Target, a GGDEF domain-containing protein from Vibrio: RLSSRFYAMYTELDSTYQRTKTLAEYDHLTKLANRRQFQVQAEKTLLETPRNSHIWVLYIDLDNFKYVNDKYGHQIGDSLLVSFAEHVRRLCEAFNQQHYTYSLAARLSGDEFAIMLCAPSRKVDCATQFAQRLLDPMQKQDNSPLGHFPITASIGIATYPEDGQQIEKLLLNADTAMYQAKNAGKN

Starting minibinder: MTKEEKLDRALELIREYARDQNALGIISKTKDGKRYIYVVTRDGELEFEIELDGDEVRLRLRRR

This is the structural model for those sequences.
Amino acid sequence: RLSSRFYAMYTELDSTYQRTKTLAEYDHLTKLANRRQFQVQAEKTLLETPRNSHIWVLYIDLDNFKYVNDKYGHQIGDSLLVSFAEHVRRLCEAFNQQHYTYSLAARLSGDEFAIMLCAPSRKVDCATQFAQRLLDPMQKQDNSPLGHFPITASIGIATYPEDGQQIEKLLLNADTAMYQAKNAGKN
Amino acid sequence: MTKEEKLDRALELIREYARDQNALGIISKTKDGKRYIYVVTRDGELEFEIELDGDEVRLRLRRR
């Protein structure tokens, strides 16, 4: 009937819209936010978060990821990215429950990830502890696939507002801190 | 040595330590003008504090 045909057409248009939005906002492999979605949501968070909240941005690089791809193939590399992303998601969920807050996580490119953490109270340095927990899967005894490959991580932490008042500056400063530690002495 | 060169040298020593200890990773942040580096290993983590004081760079190791 007319209402049936209209509903079918609406369903198809809505489905197409949702697929397009997902492509624009999320990383296909890991299902984390992509860079654009992370920046949009992080900037919104900076504008809307109460002043007594603490906000940190973490920039993560998986060391030796190119080597793993070259030696073991991109299928292995992709599975390690998925495994790390699942660990990130679980840590973010636990953090959100523990602090009654939310967090943002993204795969920015290749082997680079970003996380925004918000804590609604106090001056507790939750970000360093969170970053330490990001490394748990690199231990061989954690049953994670990551622990069976020569993958480590370099992590930089930027604090809002001291390290920037906009997400682009926070990301730049976290990336710089990570890069300097990772590459000191290499000229 | 310049201040930047001294900082780079301090970071290099920490990176060499991390490699020698087969670290799981390194965490870097800045707070109150000091750079903190955490080298995370299977046996725990070590905190390095790098302080810039005029033309000097001070490297301190703290245990957990």

All structures and binding changes described here were predicted computationally, not measured.

## Candidate 1: L11A, R15K, I26E

Upon swapping in L11A, R15K and I26E, the complex was predicted to form less readily. In the binder's helix, alanine lost the leucine's packing against target Q180 and A184. Lysine gave up the arginine's hydrogen bond to the target A184 backbone and only grazed Y179. On the binder's first strand, E26 kept the backbone pairing with target A153 and I155, so the loosened helix was a plausible cause.

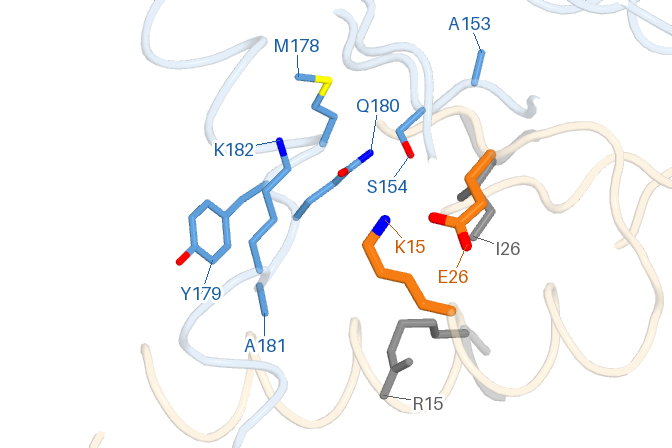
R15K and I26E near target A153, Y179 and A181, with old side chains gray, new ones orange and target residues blue. The close-ups each come from a single predicted structure, whose polar contacts are dashed; some don't hold up in repeat predictions, and the text doesn't count them.

## Candidate 2: D8E, L11I, L24F

The predicted effect of D8E, L11I and L24F on binding was unfavorable. On the first strand, phenylalanine lay against target M138 and Q139 as leucine had. The helix fared worse: E8 lost the hydrogen bond to the target G185 backbone, I11 only brushed Q180, and the binder's E12 and R15 lost contacts with A184. Even conservative swaps apparently could unseat it.

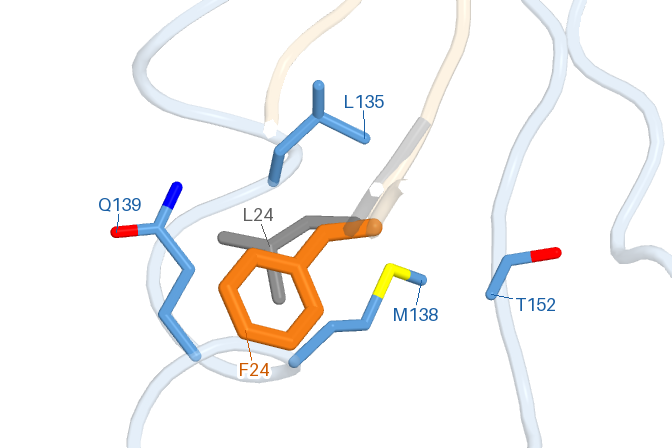
L24F beside target L135, M138 and Q139.

## Candidate 3: G25Y, K29W

G25Y with K29W made a far worse predicted binder, with no reliable placement on the target. Both swaps lay on the first strand. Glycine had sat by target L135 and A153, perhaps with no room for a ring, and tryptophan could not reproduce the lysine's salt bridge to target D125.

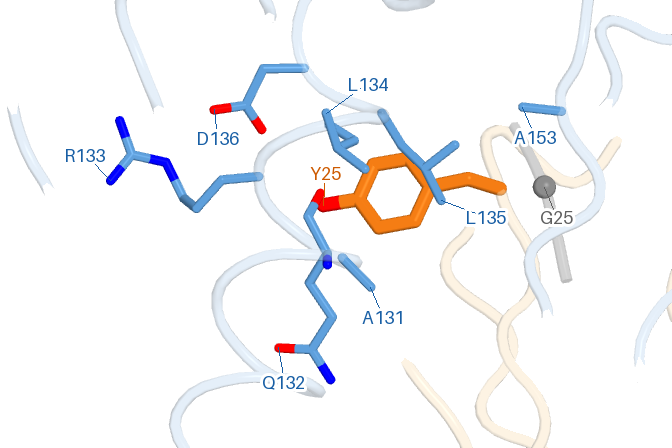
G25Y laid onto the earlier design's pose, near target Q132, L135 and A153.

## Candidate 4: E12K, K29A, E45D

For E12K, K29A and E45D, the computed effect was unfavorable. K12 kept the helix's packing on target A184 and G185, and D45, on the third strand, gained a hydrogen bond to Q132. A29 still touched target I157 but lost the polar links to D125 and T128. That loss may have outweighed the gains, even though the binder's K31 now paired with D125.

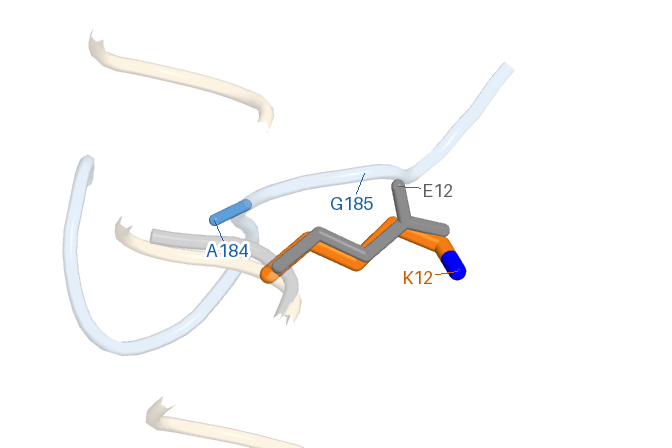
E12K beside target A184 and G185.

## Candidate 5: G25S, T30L

With G25S and T30L, the binder was expected to hold the target far less firmly, and no convincing complex emerged. Both first-strand residues had made only glancing contact, T30 with target I157 and D163. Even serine may have been too large at 25, though the leucine could also have been responsible.

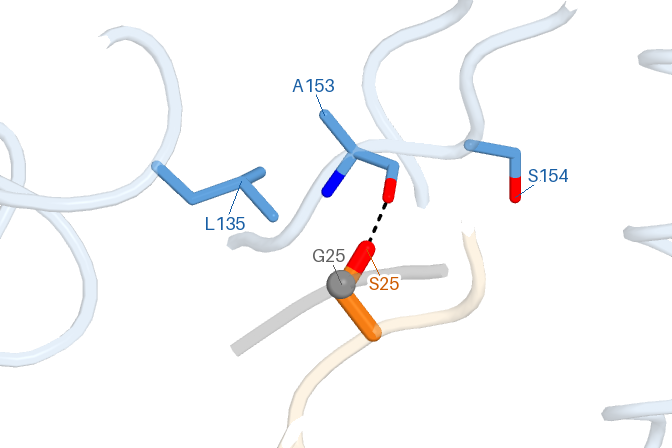
G25S near target L135, A153 and S154.

## Candidate 6: A23S, I27T, S28D

Upon introducing A23S, I27T and S28D, the modelled complex formed far less readily, and its arrangement became uncertain. The loop residue A23 had been peripheral, but I27 had packed among target A131, Q132, I155 and I157, and S28 against A177. A smaller, polar residue at 27 and a charge at 28 probably suited these largely nonpolar surroundings poorly.

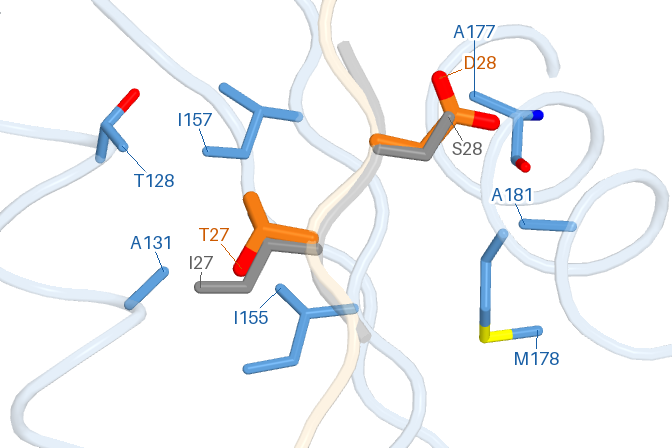
I27T and S28D laid onto the earlier design's pose, near target A131, I155, I157 and A177.

## Candidate 7: I27M

The effect of I27M alone was computed to be strongly unfavorable, leaving no dependable binding geometry. Methionine is hydrophobic too, but longer, unbranched and more flexible. The site by target A131, I155 and I157 therefore seemed to need isoleucine's shape, whose β-branching also favors a strand.

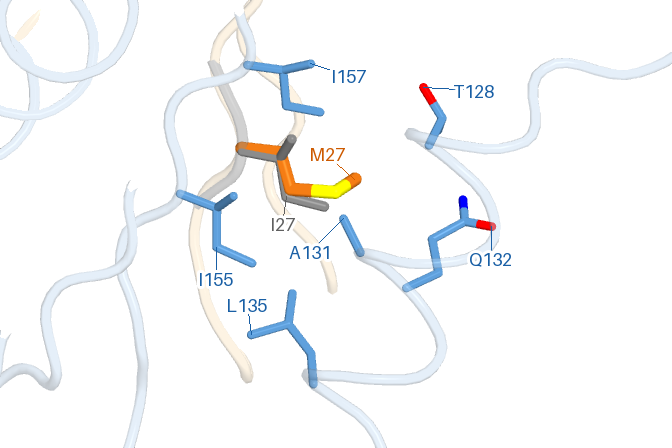
I27M among target A131, Q132, I155 and I157.

## Candidate 8: A23V, S28A

A23V with S28A gave a better predicted binder, which became the parent sequence. V23 still only skimmed target T152. A28 kept the backbone pairing with target I155 and I157, lost the serine's hydrogen bond to A177, and packed against both A177 and A181. A methyl group plausibly suited those alanines better than a hydroxyl.

The helix contacts shifted too. Binder I14 and R15 packed on target A184 and R15 bonded to the N183 backbone, while D8 and E12 let go.

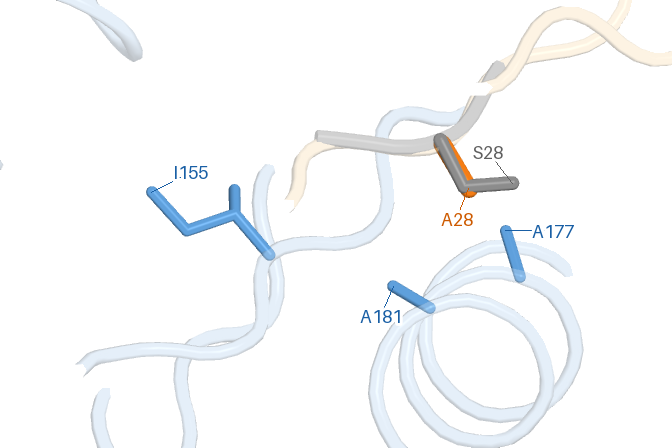
S28A beside target I155, A177 and A181.

## Candidate 9: A28V, V40L, R42W

For A28V, V40L and R42W, the predicted effect was strongly unfavorable, and the binder found no well-defined position. All three added bulk: at 28 against target A177 and A181, at 40 on the second strand against L135, and in the loop near K140. Crowding was a reasonable explanation, though no single swap could be blamed.

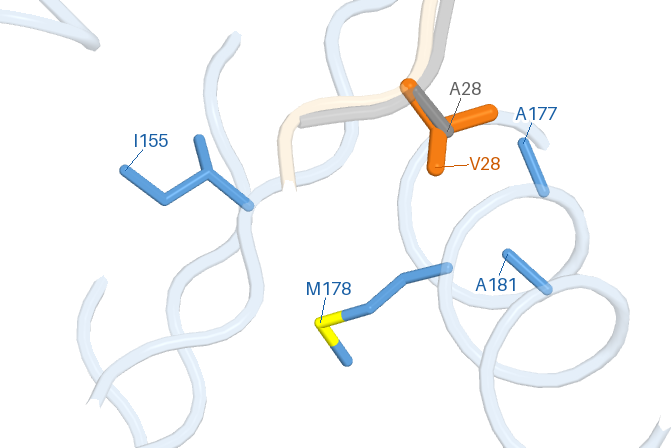
A28V near target I155, A177 and A181.

## Candidate 10: N22D

With N22D, the binder was predicted to hold the target far less firmly. This loop asparagine had made no lasting contact, whereas aspartate formed a salt bridge with target K140. The contacts did not explain the result, but a new ion pair was evidently no guarantee of improvement.

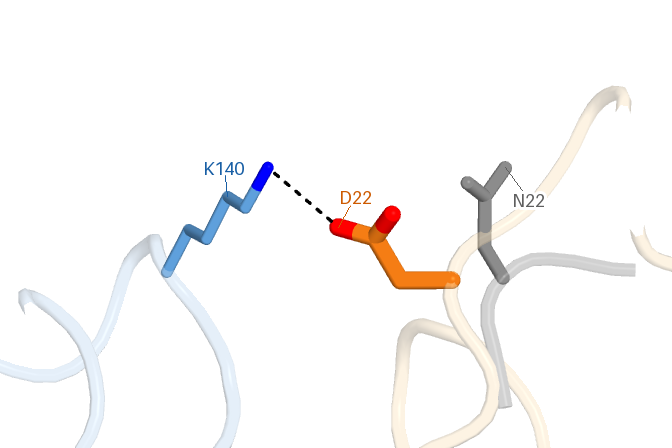
N22D beside target K140.

## Candidate 11: I14V, L24Y, I27F

Upon making I14V, L24Y and I27F, the complex was expected to form far less readily, and it could not be modelled with confidence. Valine shortened a helix side chain resting on target A184, and tyrosine put a polar ring by M138 and Q139. Phenylalanine at 27 was a natural suspect, since methionine alone had been disruptive there.

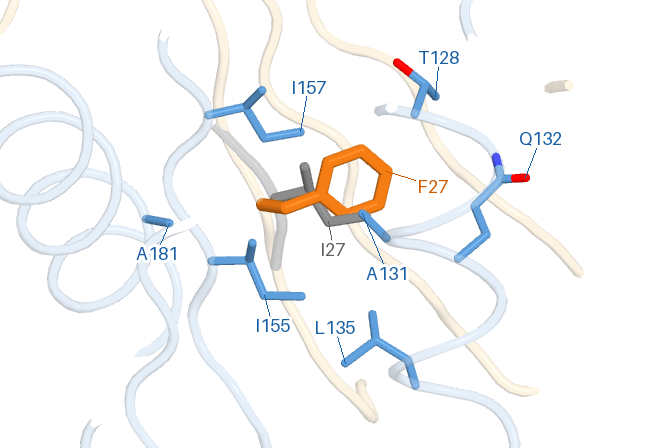
I27F among target A131, L135, I155 and I157.

## Candidate 12: I26T

The computed effect of I26T was favorable, and this candidate became the parent sequence. Threonine kept the strand's backbone bonds to target A153 and I155 and its packing on A181. It gave up the isoleucine's contacts with A184 and G185, and binder R15 lost a hydrogen bond to the K186 backbone. A smaller β-branched residue may have fitted more comfortably, although the contacts showed no obvious gain.

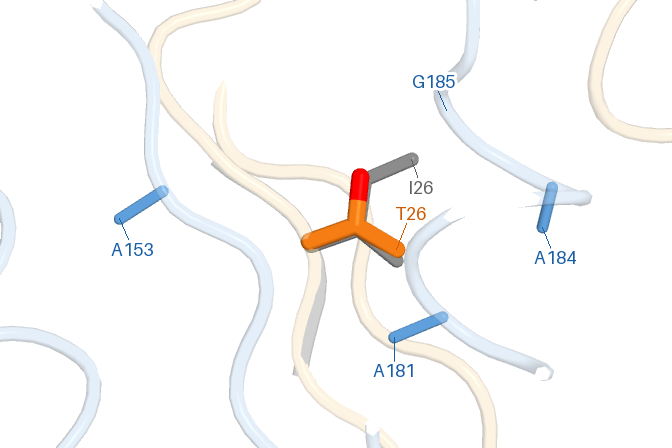
I26T near target A153, A181, A184 and G185.

## Candidate 13: R15H

R15H brought essentially no change in predicted binding, and was not kept. Histidine retained the helix's backbone bond to target A184 and its packing on A184 and K186. It lost the arginine's hydrogen bond to the N183 backbone, which thus appeared dispensable.

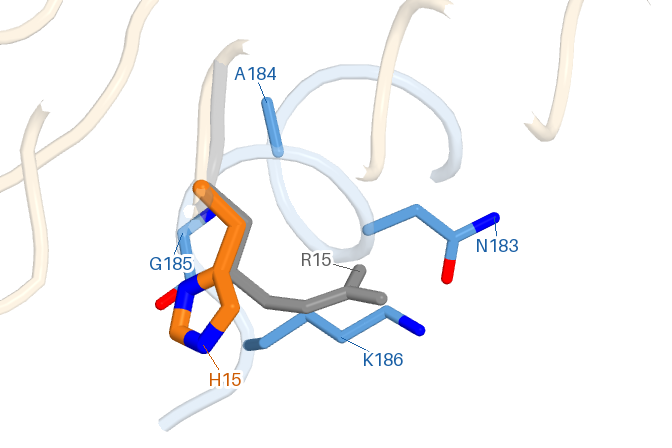
R15H beside target N183, A184 and K186.

## Candidate 14: Q21Y, N22D

For Q21Y and N22D together, the modelled effect was about neutral, so the parent sequence stayed. Neither loop position held a persistent target contact before or after, though binder R15 regained its bond to the K186 backbone. This time D22 formed no salt bridge with target K140. Its earlier penalty seemed to depend on context, either the neighboring tyrosine or the T26 now present.

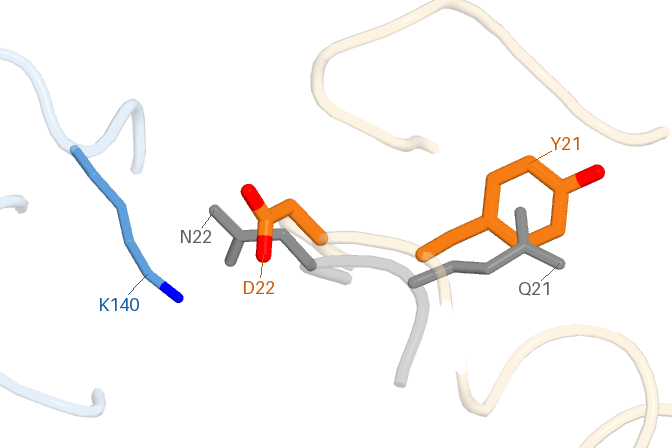
N22D and Q21Y, with target K140.

## Candidate 15: R15H, A28F

With R15H and A28F, the binder was computed to hold the target far less firmly. Because R15H alone had been neutral, phenylalanine was the likely cause. F28 kept the strand pairing and touched target A177 and A181, but binder T26 lost A181, and I14 lost A184. H15 also lost its backbone bond to A184, as though the ring had wedged the partners apart.

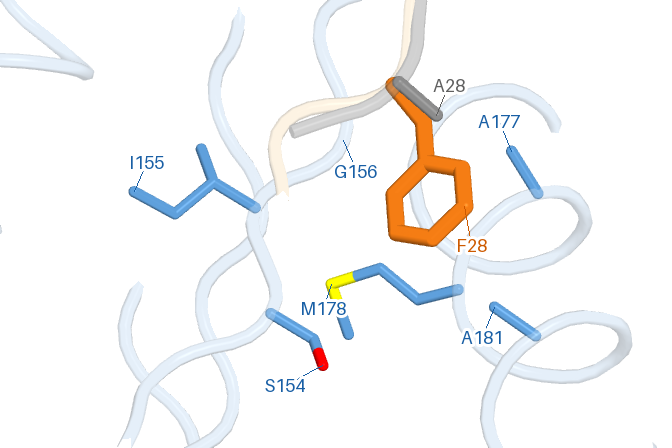
A28F near target I155, G156, A177 and A181.

## Candidate 16: G25A, T26I, L46V

Upon adding G25A, T26I and L46V, the predicted complex formed far less readily and had no trustworthy orientation. T26I undid an earlier gain, but isoleucine there had previously allowed docking, and L46 on the third strand had no regular target contact. Suspicion fell on G25A, which added a methyl group near target L135 and A153.

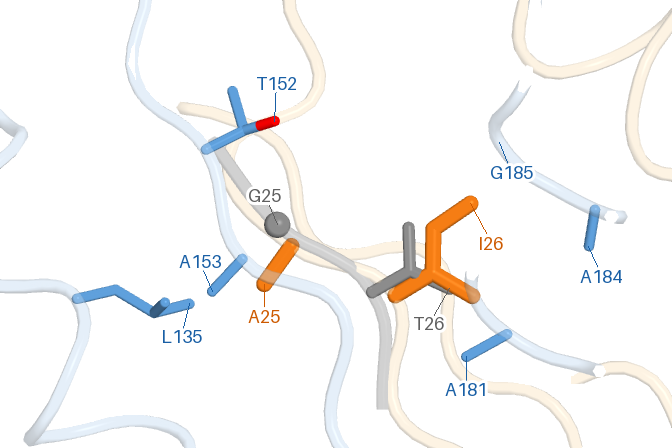
T26I and G25A near target L135, A153, A181 and A184.

## Candidate 17: Q21Y, K29R, L52E

The predicted effect of Q21Y, K29R and L52E was favorable, and all three were carried forward. Arginine kept the lysine's salt bridge to target D125 and hydrogen bond to T128, adding a hydrogen bond to T159 and packing on I157. Its broad guanidinium group can serve several partners at once, which plausibly helped. Positions 21 and 52, in the loop and third strand, stayed clear of the target, but indirect contributions could not be excluded.

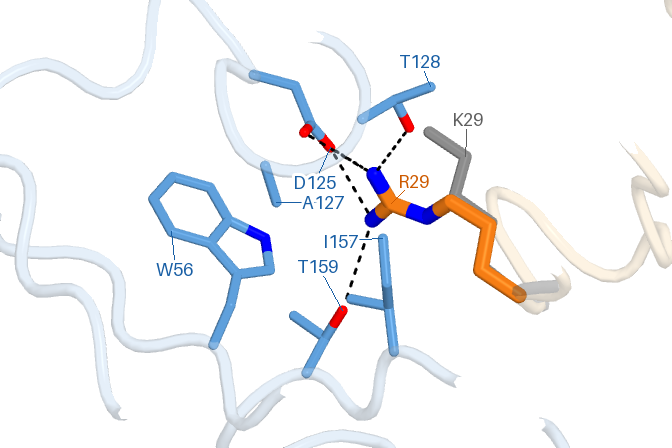
K29R among target D125, T128, I157 and T159.

## The resulting design

The best design overall was candidate 17: MTKEEKLDRALELIREYARDYNVLGTIARTKDGKRYIYVVTRDGELEFEIEEDGDEVRLRLRRR

It carried Q21Y, A23V, I26T, S28A, K29R and L52E, and was predicted to bind far better than the starting minibinder, with a confidently modelled interface.

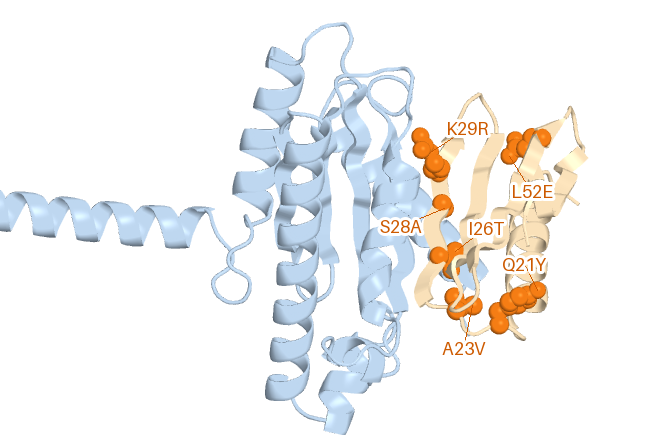
The whole final complex, with the target pale blue, the binder pale orange and side chains that differ from the start as orange spheres.

## What this target wanted

The predictions favored a binder strand, residues 24 to 28, pairing backbone to backbone with target A153, I155 and I157. Along it they favored leucine at 24 against target M138 and Q139, glycine at 25, threonine at 26 against A181, isoleucine at 27 by A131, I155 and I157, and alanine at 28 against A177 and A181. At 29 they favored a long, positive side chain, with arginine reaching target D125, T128 and T159.

Around that strand, the favored helix laid L11, I14 and R15 against target A184 and its neighbors, with histidine tolerated at 15. Further support came from binder K31 on target D125, R35 on Q180, Y38 on T128, V40 on L135 and E45 on Q132.

The predictions argued against reshaping I27 and adding bulk at 28. They also disfavored any side chain at 25, charge at 28, loss of charge at 29 and replacement of L11, though these were only tried alongside other swaps. Overall, a close fit along the paired strand appeared to matter more than larger side chains or an extra salt bridge at the edge.